# Fitting a nanobody to the strands and loops of WDR83

Exposed strands and loops pose an awkward chemical problem. Their backbone groups and charged side chains are already well served by water, so a binder has to replace the hydrogen bonds it displaces while finding enough nonpolar surface to bury. Here that surface belongs to zebrafish WD repeat domain-containing protein 83 (WDR83), and the binder is a nanobody. Every structure and binding outcome below comes from computational prediction, not measurement.

The target sequence: MAFPQPRPQAPQLPQHLWRTVDCQQGAVRAVRFNADGNYLLTCGSDKSLKLWSVSRGTLLKTYSGHGYEVLDADGSYDNSQLCSCSSDKTVILWDVASGQVTRKLRGHAGKVNCVQFNEEATVMLSGSIDGTVRCWDTRSRRMEPIQILDESQDGISSLKVSEHELLTGSVDGRVRRYDLRMGQLQVDYIGSPITCVCFSRDGQCTLSSSLDSTVRLLDKSTGEMLGEYSGHVNKGYKLDCCLTDKDTHVLSCSEDGHVYYWDLVEGSLTLKLPVGKAVVQSLSFHPTEPRLLTSMEGRVQVWGAEPEDAAENES

The starting nanobody: QVQLVETGGGLVQPGGSLRLSCTASGFTFSRYAMNWVRQAPGKGLEWLSEINYRGSNTKYADSVKGRFTISRDNAKNTLYLQMNSLQPDDTAVYFCAKRFTYYYTGSTLEVTFDYWGQGTQVTVSS

Modelled complex:
């Protein structure tokens, strides 16, 4: 009847470097876990998208077809498809296994900053500096968007999809949440240009980062600001923010070469993770484990909650 | 029991000025971005202005930009709208609002909101 006793735990935070990947893609503009967290995507200024094994750190495939730098990407839930967006004003749907372009979707009038599948991968959503979000049917041969959302008064910097909801961040300083089934839109005014938005894991809150060097947590249903996190530097770059796998901490990239961690409830700085001496451009948190990806210049780093010696047994 | 109480409306001549106030209760005012909207007779709601949590950023509709100024005093739970150079087409009931919801009706974007008072009437007549 021996069983491990649960003990009070400090939150397990990814602070130990496990792996560095030199992507050979120029600057890596975005790094993303796939849906199950076993693979990662790197979006290169050299116009390439690459897929990597997280556990082995090995390149699995290179996707070439964009005419300018790749700015964001996402993987479908079943790992069969990828989508990507670029300064070339296009969205590309890829077949993962063959590496072939399934569709190259045009229509945005400016560079496309963000892209994501919905949960079922029946739709891709893209956001552009042209101020629109466009919805594309993945199953149709039609090359026109099935819907265009143009409520924004300035460029779209970030979008996230959860269930039937779409969350967008705009340079106009507003976070918008669309209920796509009911045709409703709620608007929260942050004030400064938004760089990243996301939902909390429990779906009850939204998080936004903005160019006033502040990350804010809002109650989704009321718009109440529940937390305000600062001390990092975000003044000129589209930097990522997120919540940890268990919604215990808020993270942000920073122009000073760190990833900042704040306690969600207390709002106090918990960790200032030194990544390097350049802008930390992008981050991605593992869906279910305390594991973090960071990008800085042309390198991606994988961080875990335990020292590298323990991590070597997992590969 | 959220309450928003607008005051400061009245009758003015074209070119005149008014300052509207909105006193908030029943919620933590400083934790919300706030808005001014208006409804002219026989017309729908028109968004005018918004201000963020601390008052550091503001936005205005083109129709009022340069003439109206939104501000807030979080210590007094009060939102303000200074209106200058008023014209007859500024005649409306003015409401302050927290967050409100937009709905599509066909191709038209409509507005409703959950938190308003009776508003304050502004009449600009020559």

Numbering runs sequentially along each chain, with no antibody scheme. Every residue named above position 126 belongs to the target, and the rest belong to the binder.

All three binding loops take part at the start. In CDR1, R31 and Y32 lie against target E224. CDR2 gathers around target Y189, with salt bridges from E50 to target R174 and from R54 to target E228. In CDR3, R99 pairs with target D188, while Y102 and Y104 make backbone hydrogen bonds to target L185 and G183.

## 1. Y104R

The Y104R mutant is predicted to bind on par with the running best, which for now is the starting design. The CDR3 tyrosine hydrogen-bonds to target E151 and holds G183 through both packing and backbone pairing. Arginine makes a salt bridge to E151 but lets go of G183, and binder K59 slips off target Y189. The gains and losses may simply cancel, and the replacement is dropped.

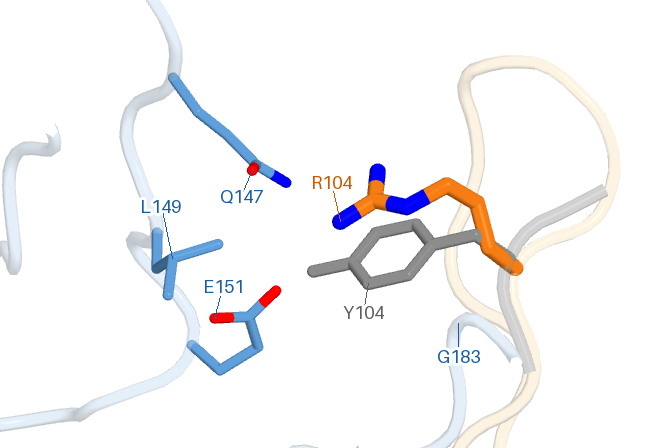
Y104R near target E151 and G183, with the old side chain in gray, the new one in orange and target residues in blue. Dashes in these pictures mark polar contacts in a single prediction; the discussion ignores those that don't recur across predictions.

## 2. R54K/L109W

For R54K/L109W, the models show essentially no change in binding. In CDR2, lysine preserves the salt bridge that arginine makes with target E228. In CDR3, leucine only grazes target E151, whereas tryptophan hydrogen-bonds to it and rests against E151, Y178, Q184 and L185. Binder Y104 loses its own bond to E151. The added contact brings no net benefit in this pairing, so the starting design stays.

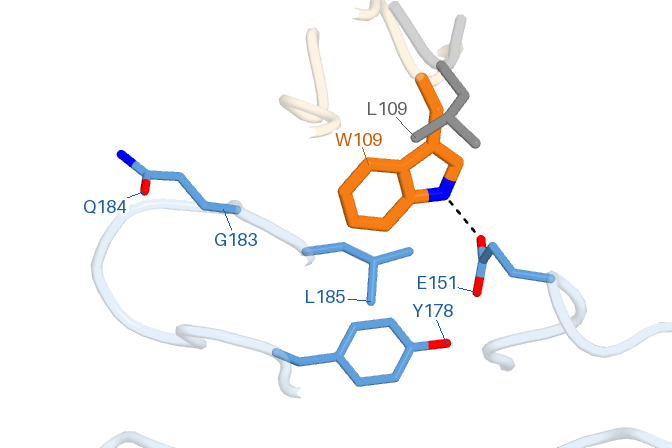
The L109W replacement among target E151, Y178, G183, Q184 and L185.

## 3. L109W

On its own, L109W is predicted to make the nanobody a stronger binder than the running best. Where leucine hardly reaches the target, tryptophan spreads over E151, Y178, G183, Q184 and L185, and takes over from binder Y104 in hydrogen-bonding to E151. An indole offers a broad face and a hydrogen-bond donor, which plausibly suits this partly polar patch.

The comparison also suggests that R54K masks the benefit in the previous mutant, despite its intact salt bridge. L109W becomes the running best.

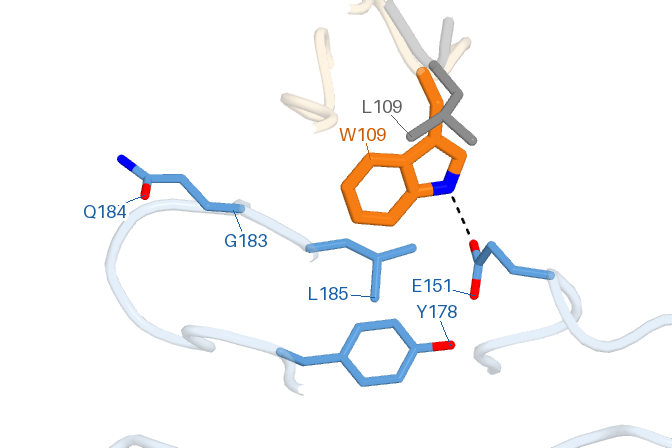
L109W with target E151, Y178 and the stretch from G183 to L185.

## 4. Y103T

Predicted affinity stays flat with Y103T. The CDR3 tyrosine leans on target Q184, while the smaller threonine only brushes G183 and Q184. Elsewhere, binder Y53 trades packing against target I190 for a hydrogen bond to the G223 backbone. The ring at 103 appears dispensable, but removing it gains nothing here, and the running best stands.

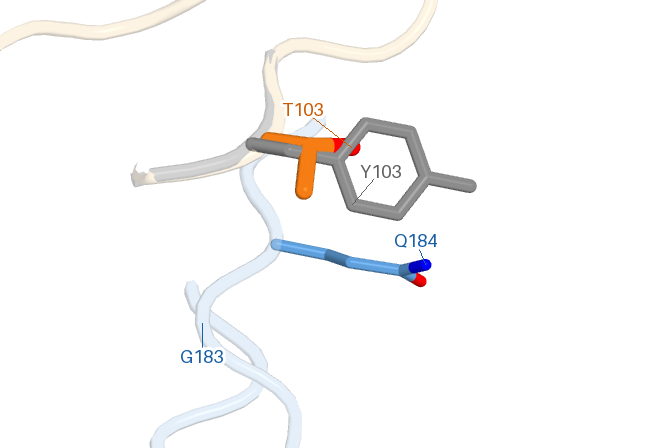
Y103T beside target G183 and Q184.

## 5. K59S

Relative to the running best, K59S is expected to bind about the same. This CDR2 lysine lies against target D172 and Y189. Serine keeps the Y189 contact, gives up D172 and hydrogen-bonds to R174. A neutral hydroxyl is a reasonable neighbor for arginine, but the exchange seems even and is not adopted.

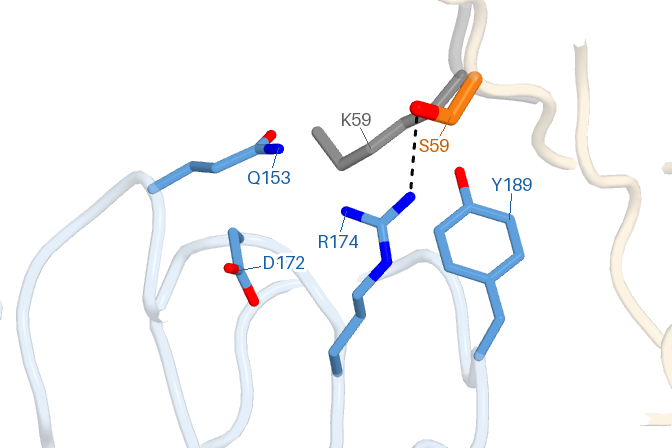
K59S with target Q153, D172, R174 and Y189.

## 6. N57Y/W109N

N57Y/W109N is predicted to bind more loosely than the running best. In CDR2, tyrosine keeps asparagine's contacts with target Y189 and G191 and adds S192, though binder K59 and Y53 lose packing nearby. In CDR3, asparagine finds no lasting partner, so everything tryptophan does around target E151 disappears.

Given the effect of L109W alone, losing the indole is the likely cause, although N57Y may contribute. Neither replacement is kept.

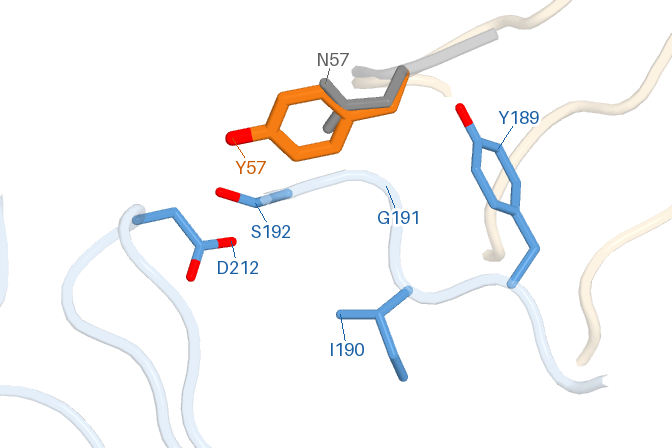
The N57Y replacement near target Y189, G191 and S192.

## 7. K59S/Y103T/Y104K

K59S/Y103T/Y104K brings an increase in predicted binding. As before, S59 exchanges contact with target D172 for a hydrogen bond to R174, and T103 sits more lightly on Q184 than tyrosine does. K104 retains the backbone hydrogen bond to target G183 and adds packing against it.

Y104K is the new ingredient, but it is never tried alone, so the gain could depend on the combination. The modest contact changes do not settle the matter. All three replacements join L109W in the running best.

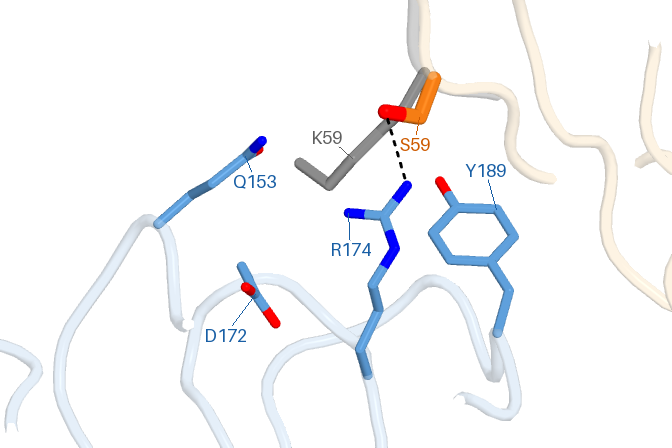
The K59S replacement alongside target D172, R174 and Y189.

## 8. R99Y

R99Y is predicted to make the nanobody a weaker binder. This CDR3 arginine forms a salt bridge with target D188 and hydrogen-bonds to Q186 and the backbones of K220 and S221. Tyrosine keeps much of the packing and the bonds to Q186 and S221, but loses those to D188 and K220.

Arginine's charge and multiple donors seem to be worth having, even with the positive target R177 close by. R99 stays.

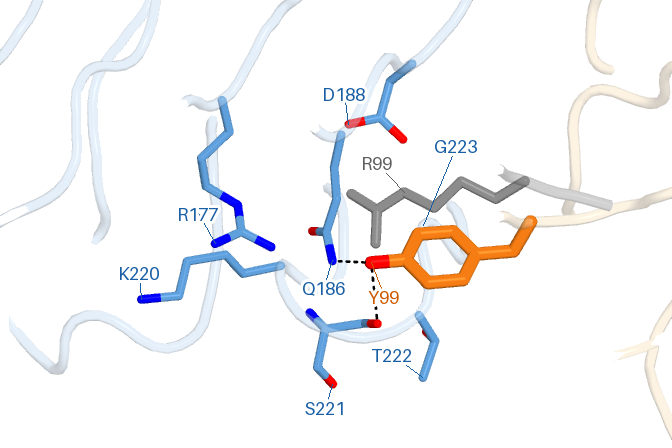
R99Y among target R177, Q186, D188 and the loop from K220 to G223.

## 9. N35Y/R54K/N57S

Computed affinity is level for N35Y/R54K/N57S. In CDR1, N35 has no stable target contact, and tyrosine just reaches V187 and Y189. Serine at 57 keeps asparagine's packing and adds a hydrogen bond to the target G191 backbone. Lysine at 54, however, leaves only a glancing contact in place of the salt bridge to target E228. That loss may offset any gain, and the running best is unchanged.

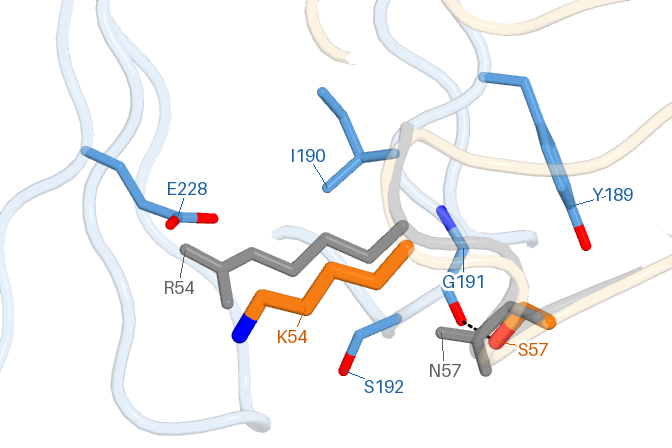
N57S and R54K with target Y189, G191 and E228.

## 10. N35Y/N57S/V111I

By prediction, N35Y/N57S/V111I probably binds the same as the running best. Unlike asparagine, Y35 settles against target Y189 and hydrogen-bonds to its backbone, while S57 again adds a bond to the G191 backbone. At CDR3 position 111, neither valine nor isoleucine holds any contact with the target. The contacts do not explain why the new bonds bring no gain, and the mutant is set aside.

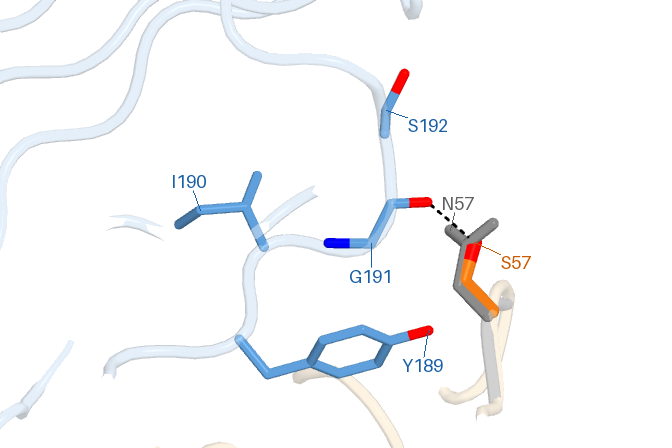
The N57S replacement beside target Y189, I190, G191 and S192.

## 11. N57S/V111I

N57S/V111I is modelled as about as tight as the running best. Serine adds its hydrogen bond to the target G191 backbone, and position 111 remains out of contact. Meanwhile, binder R99 loses packing against target T222 and G223, as does K104 against G183. These losses may balance the new bond, and the pair is not carried forward.

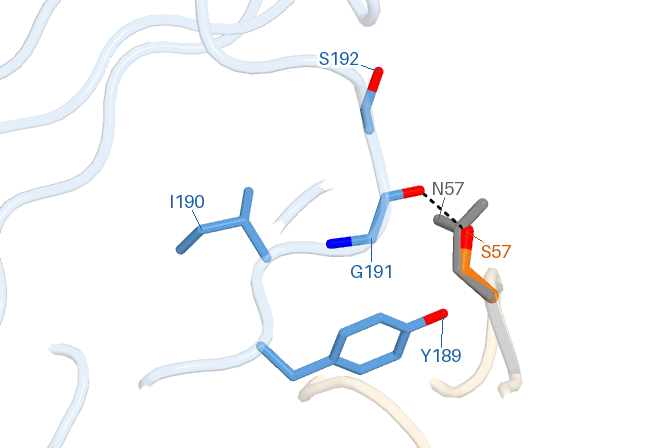
N57S and the target segment from Y189 to S192.

## 12. N35Y/N57S

With N35Y/N57S, predicted binding increases. S57 retains asparagine's packing and adds hydrogen bonds to both target Y189 and the G191 backbone. Y35 skims target V187, D188 and Y189, where asparagine makes no lasting contact. A short hydroxyl side chain plausibly fits well beside G191, but neither replacement is tried alone, so the credit belongs to the pair, which enters the running best.

Mutants 9 and 10 contain this same pair, suggesting that R54K and V111I each erase its benefit.

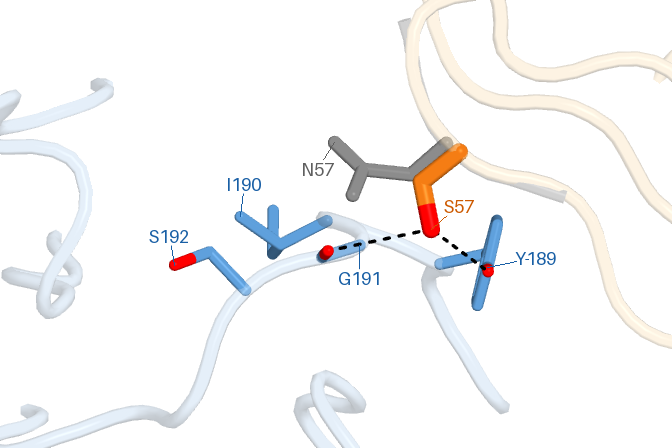
The N57S replacement with target Y189, G191 and their neighbors.

## 13. S57Y/V111Y

Predicted affinity goes down with S57Y/V111Y. Tyrosine at 57 covers target Y189, G191 and S192 but forfeits both of serine's hydrogen bonds. Y111, like valine, stays off the target, while binder W109 loses contact with G183 and Q184. Either replacement could be responsible, and both are discarded.

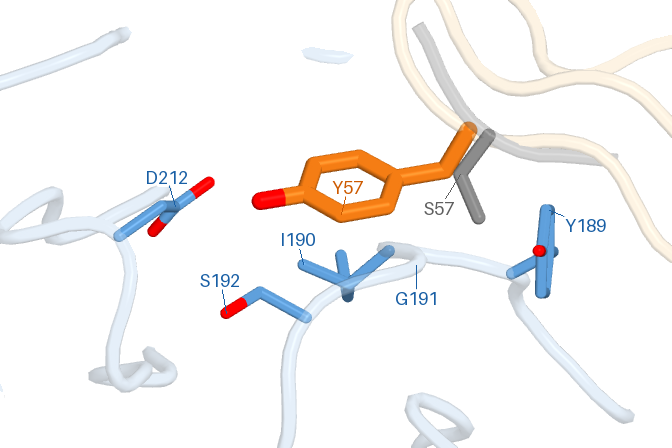
The S57Y replacement near target Y189, G191, S192 and D212.

## 14. K104Y/V111Y

Relative to the running best, K104Y/V111Y is expected to bind worse. Tyrosine at 104 makes the same backbone bond and packing with target G183 as lysine, and position 111 still has no target partner. Binder Y32 even gains contacts with target T222 and E224, so the interface does not explain the decline. A bulky residue at 111 might disturb CDR3, or lysine's charge might matter at 104. Neither replacement is kept.

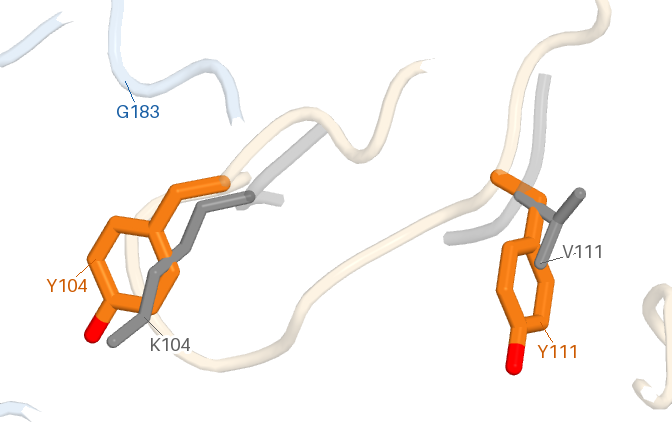
K104Y and V111Y with target G183.

## The resulting design

The overall best is mutant 12, which carries N35Y/N57S/K59S/Y103T/Y104K/L109W. It is predicted to bind far better than the starting nanobody, and its interface is modelled with confidence.

Its sequence: QVQLVETGGGLVQPGGSLRLSCTASGFTFSRYAMYWVRQAPGKGLEWLSEINYRGSSTSYADSVKGRFTISRDNAKNTLYLQMNSLQPDDTAVYFCAKRFTYTKTGSTWEVTFDYWGQGTQVTVSS

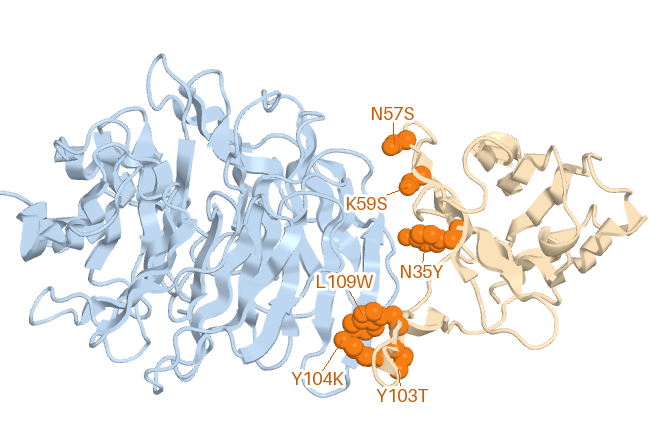
The whole final complex, with the target in pale blue, the binder in pale orange and side chains that differ from the start as orange spheres.

## What this target wants from a binder

In CDR3, the predictions favor tryptophan at 109 to cover the patch around target E151 and L185, and arginine at 99 to pair with target D188 and the nearby loop backbone. Single replacements support both choices. Between them, binder positions 102 and 104 hold target L185 and G183 through backbone hydrogen bonds.

In CDR2, the models favor small hydroxyl side chains at 57 and 59, around target Y189, G191 and R174. That evidence comes from combinations: S57 with Y35, and S59 with T103 and K104. Binder E50 and R54 supply charge partners for target R174 and E228, while R31 and Y32 rest on target E224.

The predictions argue against tyrosine at 99 and against the seemingly conservative R54K and V111I. Tyrosine at 57 or 111 appears only in mutants with weaker predicted binding, though always alongside another replacement. Valine remains the favored choice at 111, even without a target contact of its own.